Mutating a minibinder against a ribosomal protein bS18 acetyltransferase

The target was [ribosomal protein bS18]-alanine N-acetyltransferase from Synechococcales.

Target sequence: MVTGPAPLSLSDLAACLQLDQQALGGLWTESQWRTELQEASRPGVGLWQGEALVAMACGWLILDELHITVVAVDPQWRRLGLGQQVLAALLAEARGRAASRATLEVATGNGAARGLYARFGFRDAGIRRGYYRSGEDALIQWLDLRT

Starting binder sequence: QLEEEIERLKNASADDPMEGDLYYRYALRLANLNDEIEIQSEEFRDGKVTVRLTYEGKRYELVFPHAAASQQ

Computed backbone of the complex, before any changes:
């Protein structure tokens, strides 16, 4: 049974590293995850199947904006709406902390992620050219949280 | 004062590209909230992001390490 979204904390470090490896191929180092989980301005939420973290969403609160940095779903748990659930919880946390807007970067070829974000009403807001190490551009998207 | 914030960002030191990306995003939001700051360019190259901006006739070049993260 998957339990509802809960805040991530430093005690969840090993679980975050494991899900990061499984879903994203190791986006961040252990040191970077430790910083992420310790900082109050870096909220994260997770969904659990028993003691296994099966989905997570993380972001940075910068001034009045939530910058979404991670949305990850365990490959064995995809297409069950878990990405939508963790993202909704992260946005609710940001709203509760008076964020006026959410923003993210996504590759133009990442149709699954873009489809998820479109369901929340994220709109295209520009391009960061050469953003990725490969030289690929990032599509910037914004969501107004005040409405 | 806004000039002090810009100088702080110019002098910010980060060894971790993740922290550099945070400073970059802070600089962009600061400029977006303050019409007096005008972003002239943003360039991602060689593991860095360079933001060039003007404030009260002065030019600033902010350079931060940048994580070339995988697509999300």
């Amino acid at each position: 049974m998957v339990t509802g979204p809960a805040p991530l904390s430093l005690s969840d470090l090993a679980a975050c590293l494991q899900l990061d490896q499984q879903a994203l191929g190791g986006l961040w180092t252990e040191s970077q995850w430790r910083t992420e989980l310790q900082e109050a301005s870096r909220p994260g939420v997770g969904l659990w199947q028993g003691e296994a973290l099966v989905a997570m969403a993380c972001g940075w609160l910068i001034l009045d904006e939530l910058h979404i940095t991670v949305v990850a779903v365990d490959p064995q748990w995809r297409r069950l709406g878990l990405g939508q659930q963790v993202l909704a919880a992260l946005l609710a946390e940001a709203r509760g902390r008076a964020a006026s807007r959410a923003t993210l970067e996504v590759a133009t070829g990442n149709g699954a992620a873009r489809g998820l974000y479109a369901r929340f009403g994220f709109r295209d807001a520009g391009i960061r050219r050469g953003y990725y190490r490969s030289g690929e551009d990032a599509l910037i998207q914004w969501l107004d949280l005040r409405t | 004062q806004l000039e002090e914030e810009i100088e702080r960002l110019k002098n910010a030191s980060a060894d971790d590209p993740m922290e550099g990306d945070l400073y970059y995003r802070y600089a962009l939001r600061l400029a977006n909230l303050n019409d007096e700051i005008e972003i002239q360019s943003e360039e991602f190259r060689d593991g860095k992001v360079t933001v060039r901006l003007t404030y009260e006739g002065k030019r600033y070049e902010l350079v931060f390490p940048h994580a070339a993260a995988s697509q999300q």

All structures and effects reported here were computed with a structural model and remain unverified by experiment.

1. R29K, in the binder's second helix, and S70N, in its tail, together came out behind the starting design in the prediction. Lysine kept arginine's salt bridges to target D64 and E65, and position 70 only shifted from grazing target L27 to grazing Y132. Elsewhere, binder Y26 left target I62 and L63, and binder Q72 lost its backbone hydrogen bond to target N110. These indirect losses may have mattered, but neither mutation could be singled out.

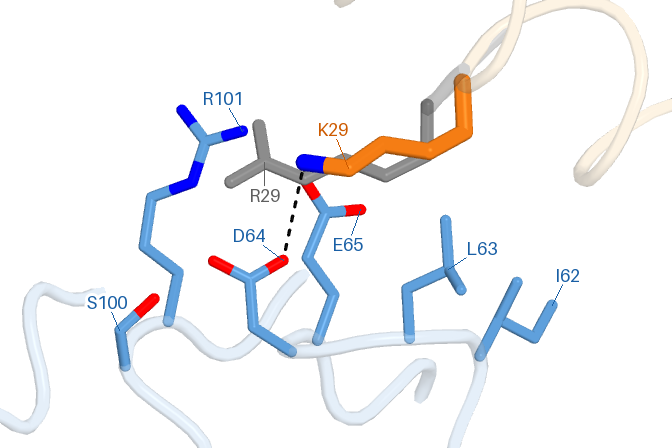
R29K beside target I62, L63, D64, E65 and R101, with the old side chain gray, the new one orange and target residues blue. Here and below, any dashes link polar atoms that lie close in one sampled model; the text counts only contacts that most of the models share.

2. F44V and Q72N were predicted to diminish binding sharply. F44, on the binder's first strand, had rested against target R128 and Y131, whereas valine only brushed R129 and G130, probably lacking the ring's reach. At the tail's end, asparagine lost the backbone hydrogen bond to target N110. The salt bridge from binder E19 to target R42 also disappeared.

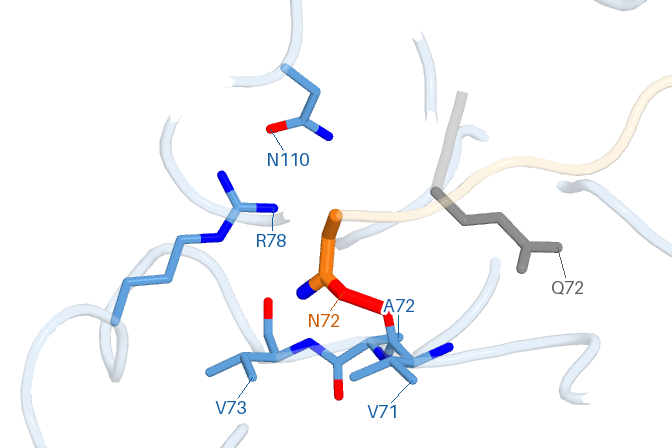
Q72N with target V71, A72, V73, R78 and N110, the old binder laid onto the new pose.

3. With D16P and E19Y, the candidate came out behind in the prediction. D16, in the loop before the second helix, had hydrogen-bonded to target Q32, while proline found no stable partner. Tyrosine at helix position 19 gave up the salt bridge to target R42 for a faint touch. Either lost polar interaction could have accounted for the decline.

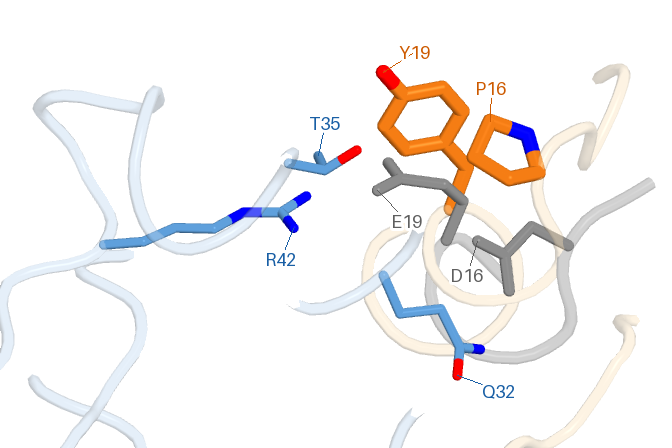
D16P and E19Y near target Q32, T35 and R42.

4. The prediction put R29W with A68Y far behind. Tryptophan still met target L63 but could not replace arginine's salt bridges to D64 and E65, suggesting a poor match for this acidic patch. Tyrosine in the tail added target Y131 to alanine's contacts with Y132 and R133, while binder E19 lost its bridge to target R42.

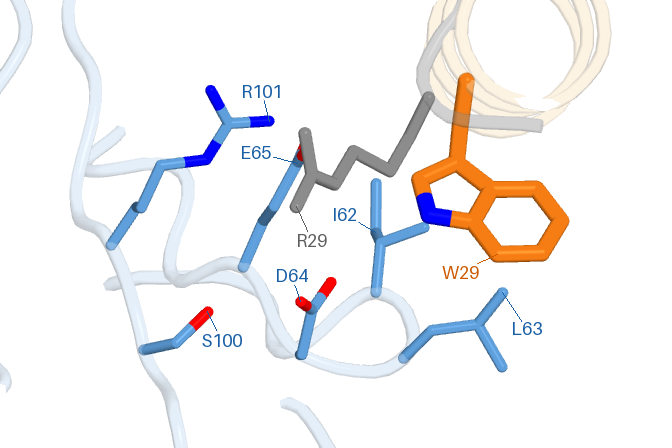
R29W among target I62, L63, D64, E65 and R101.

5. Y26R alone was predicted to diminish binding. Both side chains at this helix position lay against target I62 and L63, so the contacts did not explain the result. Plausibly, an aromatic ring suited those hydrophobic residues better than a flexible, charged chain.

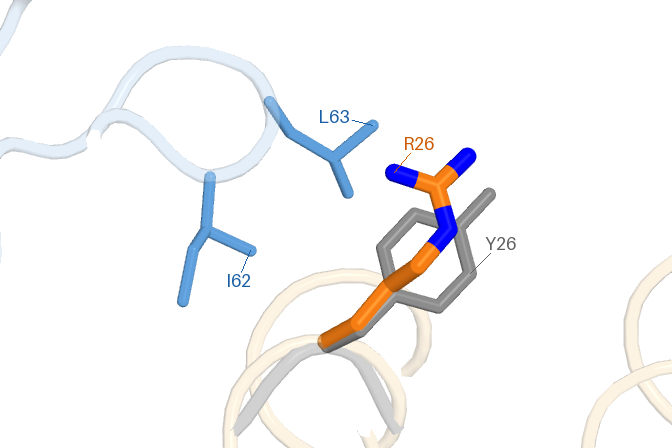
Y26R next to target I62 and L63.

6. L22F was predicted to boost binding, and this candidate replaced the starting design as the parent. Leucine, in the second helix, had touched only target W60, whereas phenylalanine also reached R42 and I62. Farther along the helix, binder L30 and L33 gained contacts with target L63 and D64, respectively. The larger ring appeared to fill the surface around W60 more completely.

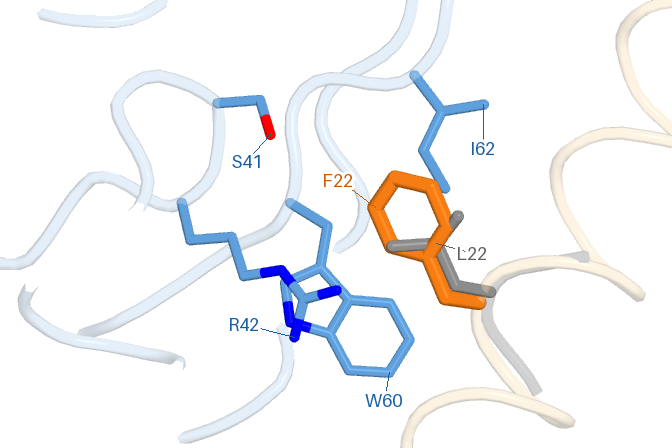
L22F with target S41, R42, W60 and I62.

7. R29Q came out level with the parent in the prediction and was not kept. Glutamine stayed against target L63 and E65 and replaced the salt bridges with a hydrogen bond to D64. It also removed a positive charge from beside target R101, which may have offset the loss. Charge at position 29 seemed dispensable if a polar interaction remained.

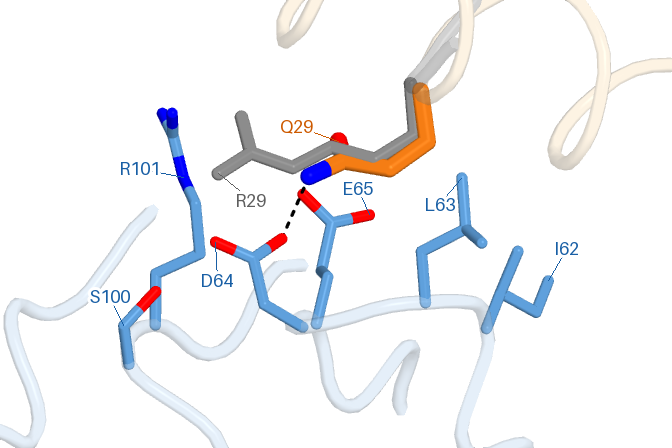
R29Q near target L63, D64, E65 and R101.

8. D21Y and Q72V together finished far behind in the prediction. Tyrosine extended helix position 21 from target W60 to H67 and T69. At the tail's end, valine exchanged a hydrogen bond to target N110 for contacts with V71 and A72, including a backbone hydrogen bond. Meanwhile, binder E19 and F22 lost target R42, and binder R25 lost W60. The new contacts may have come at the cost of unseating the helix.

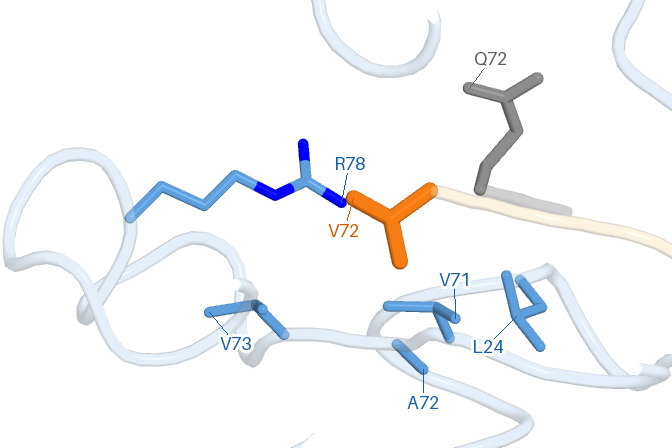
Q72V with target L24, V71, A72, V73 and R78, the old binder laid onto the new pose.

9. For E19D with R29F, predicted binding was greatly diminished. The shorter aspartate scarcely reached target R42, losing the salt bridge. Phenylalanine lay against target I62, L63 and E65 but offered the acidic residues no polar partner, and binder Y26 and L30 both left target L63. As in candidate 4, an aromatic residue at 29 accompanied a large decline, though again alongside another mutation.

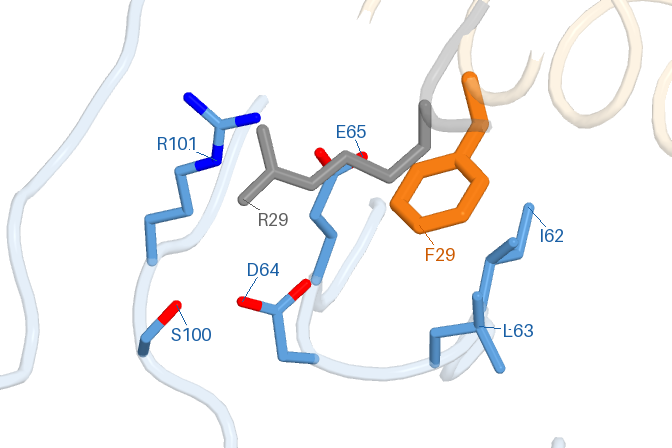
R29F beside target I62, L63, D64, E65 and R101.

10. E19D paired with H66S came out behind in the prediction. Aspartate held the salt bridge to target R42 this time, although binder F22 again lost that residue. H66, in the binder's tail, had leaned on target Y131 and hydrogen-bonded to its backbone, while serine made no lasting contact. That loss was a plausible cause, but it was not tested separately.

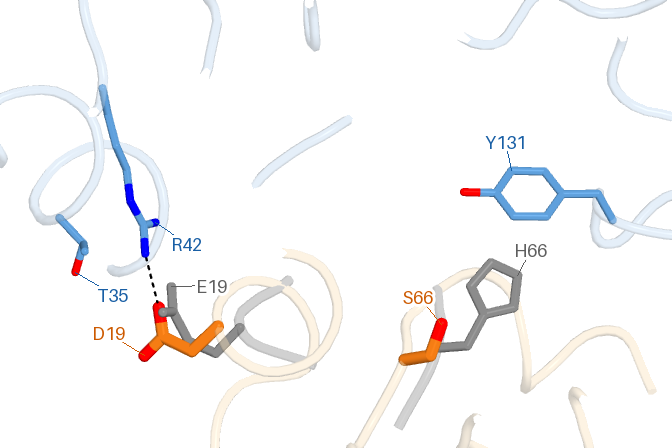
E19D and H66S with target T35, R42 and Y131.

11. M18L and R25Q, both in the second helix, came out ahead in the prediction and were carried forward. Leucine kept methionine's contacts with target W28, Q32 and W60, trading T35 for E36. Glutamine retained the hydrogen bond to target H67, lost the one to Y131, and turned the salt bridge with E105 into a hydrogen bond. It also removed a positive charge near target R128. Less repulsion or a better leucine fit could each have helped.

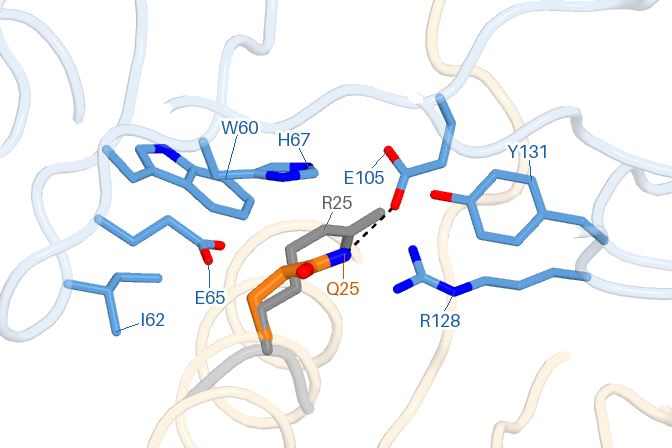
R25Q among target W60, H67, E105, R128 and Y131.

12. L18F was predicted to diminish binding relative to the new parent. Phenylalanine met the same target residues as leucine: W28, Q32, E36 and W60. In the tail, however, binder A67 lost its backbone hydrogen bond to target R133, and binder Q71 left target L24. The ring may have been too bulky here, although its own contacts showed no cause.

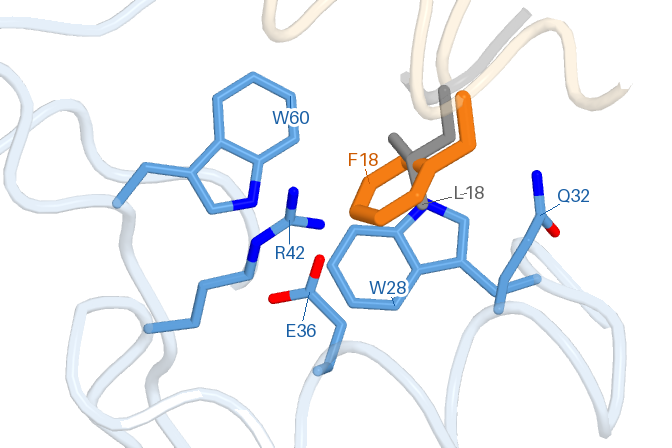
L18F with target W28, Q32, E36 and W60.

13. R29K, now on its own, left predicted binding about unchanged, and the parent stayed. Lysine kept the salt bridge to target E65, lost the one to D64, hydrogen-bonded to T103 and no longer sat near R101. This tolerance hinted that S70N had contributed to the decline in candidate 1, though the parents differed.

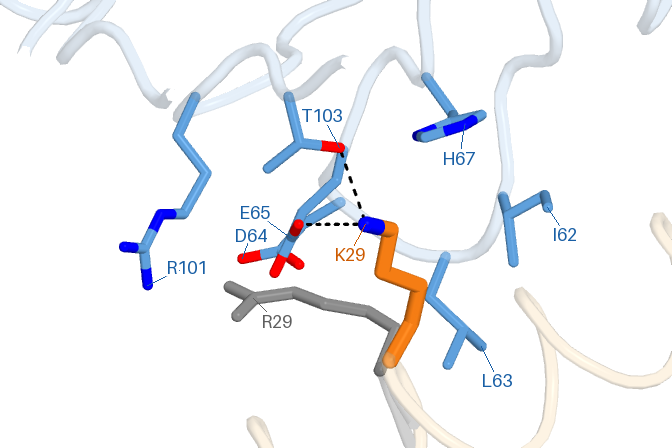
R29K near target I62, D64, E65, R101 and T103.

14. Q71M and Q72L roughly tied with the parent in the prediction and were not adopted. Position 71 moved from target L24 and L27 to I68, T69 and L104. Position 72 surrendered hydrogen bonds to target I68, N110 and Y117 and settled against L24. The tail's end seemed able to trade polar contacts for hydrophobic ones at little net cost.

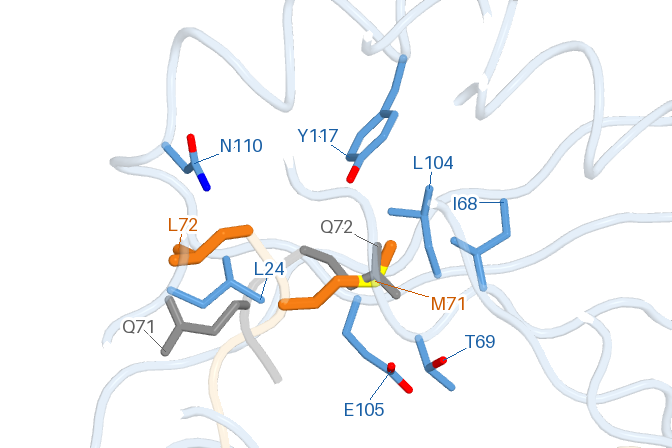
Q71M and Q72L with target L24, I68, T69, L104, N110 and Y117.

15. L18N with F44E fell far behind in the prediction. The model could not place this binder reliably, so no new contacts could be read. Leucine had nestled against target W28 and W60, and phenylalanine against R128 and Y131. Making both positions polar probably stripped away hydrophobic anchoring, with the share of each unknown.

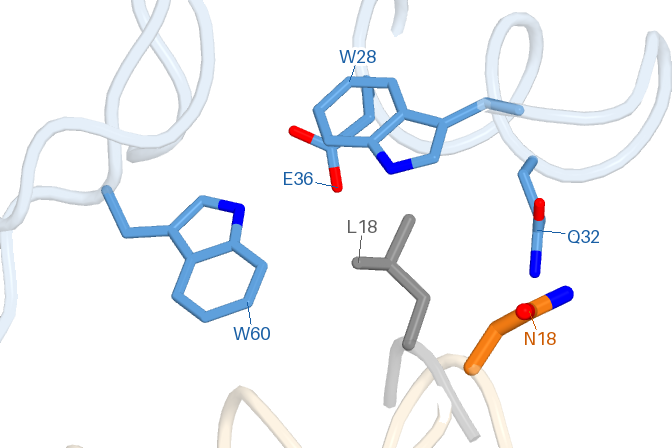
L18N with target W28, Q32, E36 and W60, the variant laid onto the earlier design's pose.

16. L28E and A67Q were predicted to boost binding, and both were retained. Leucine, in the second helix, had only skimmed target R128, whereas glutamate formed a salt bridge with it. In the tail, position 67 swapped a backbone hydrogen bond to target R133 for a hydrogen bond to Q32, and binder A68 shifted from target R133 to Y131. The new charge pair was an appealing explanation, but its effect was not isolated.

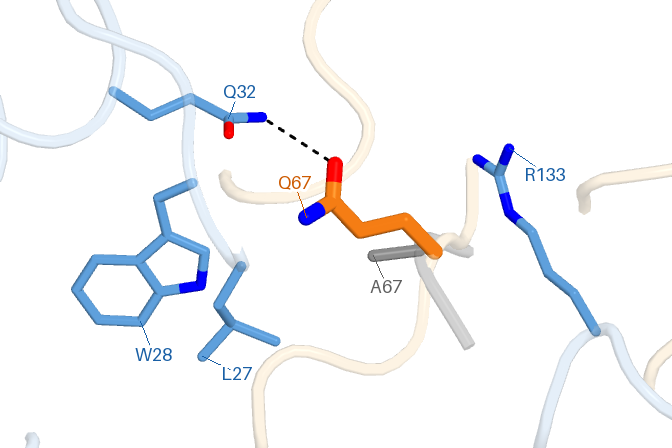
A67Q with target L27, W28, Q32 and R133.

Candidate 16, carrying M18L, L22F, R25Q, L28E and A67Q, was the best overall. It came out far ahead of the starting design in the prediction, with a confidently modelled interface.

Final binder sequence: QLEEEIERLKNASADDPLEGDFYYQYAERLANLNDEIEIQSEEFRDGKVTVRLTYEGKRYELVFPHQAASQQ

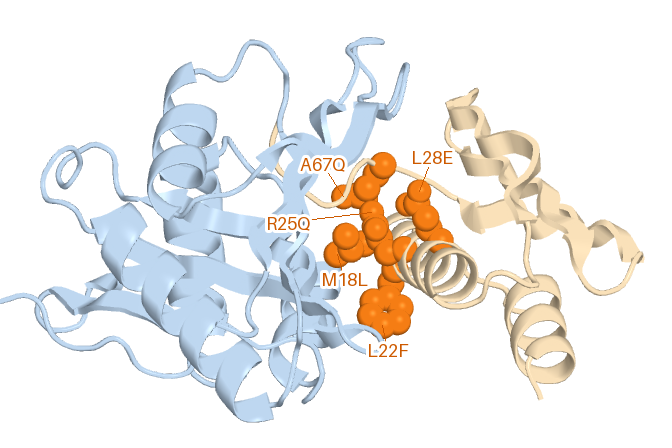
The final complex, with the target pale blue, the binder pale orange and the side chains that differ from the start as orange spheres.

Against this target, the predictions favored a helix with hydrophobic side chains covering target W28, W60, I62 and L63: leucine rather than phenylalanine at binder position 18, phenylalanine at 22 and tyrosine rather than arginine at 26. Binder F44 and H66 supplied rings against target Y131.

Around that core, the favored designs matched polar partners: binder D16 and Q67 with target Q32, binder E19 with target R42, binder Q25 with target H67 and E105, and binder E28 with target R128. Position 29, facing target D64 and E65, accepted arginine, lysine or glutamine. Support for several of these choices came only from paired mutations.

With the same caveat, the predictions argued against aromatic residues at 21 or 29, small or charged replacements for F44, a polar residue at 18, and changes that stripped the polar contacts from 16, 19 or 66. Contacts at 71 and 72 shifted readily and looked less dependable than those of the helix.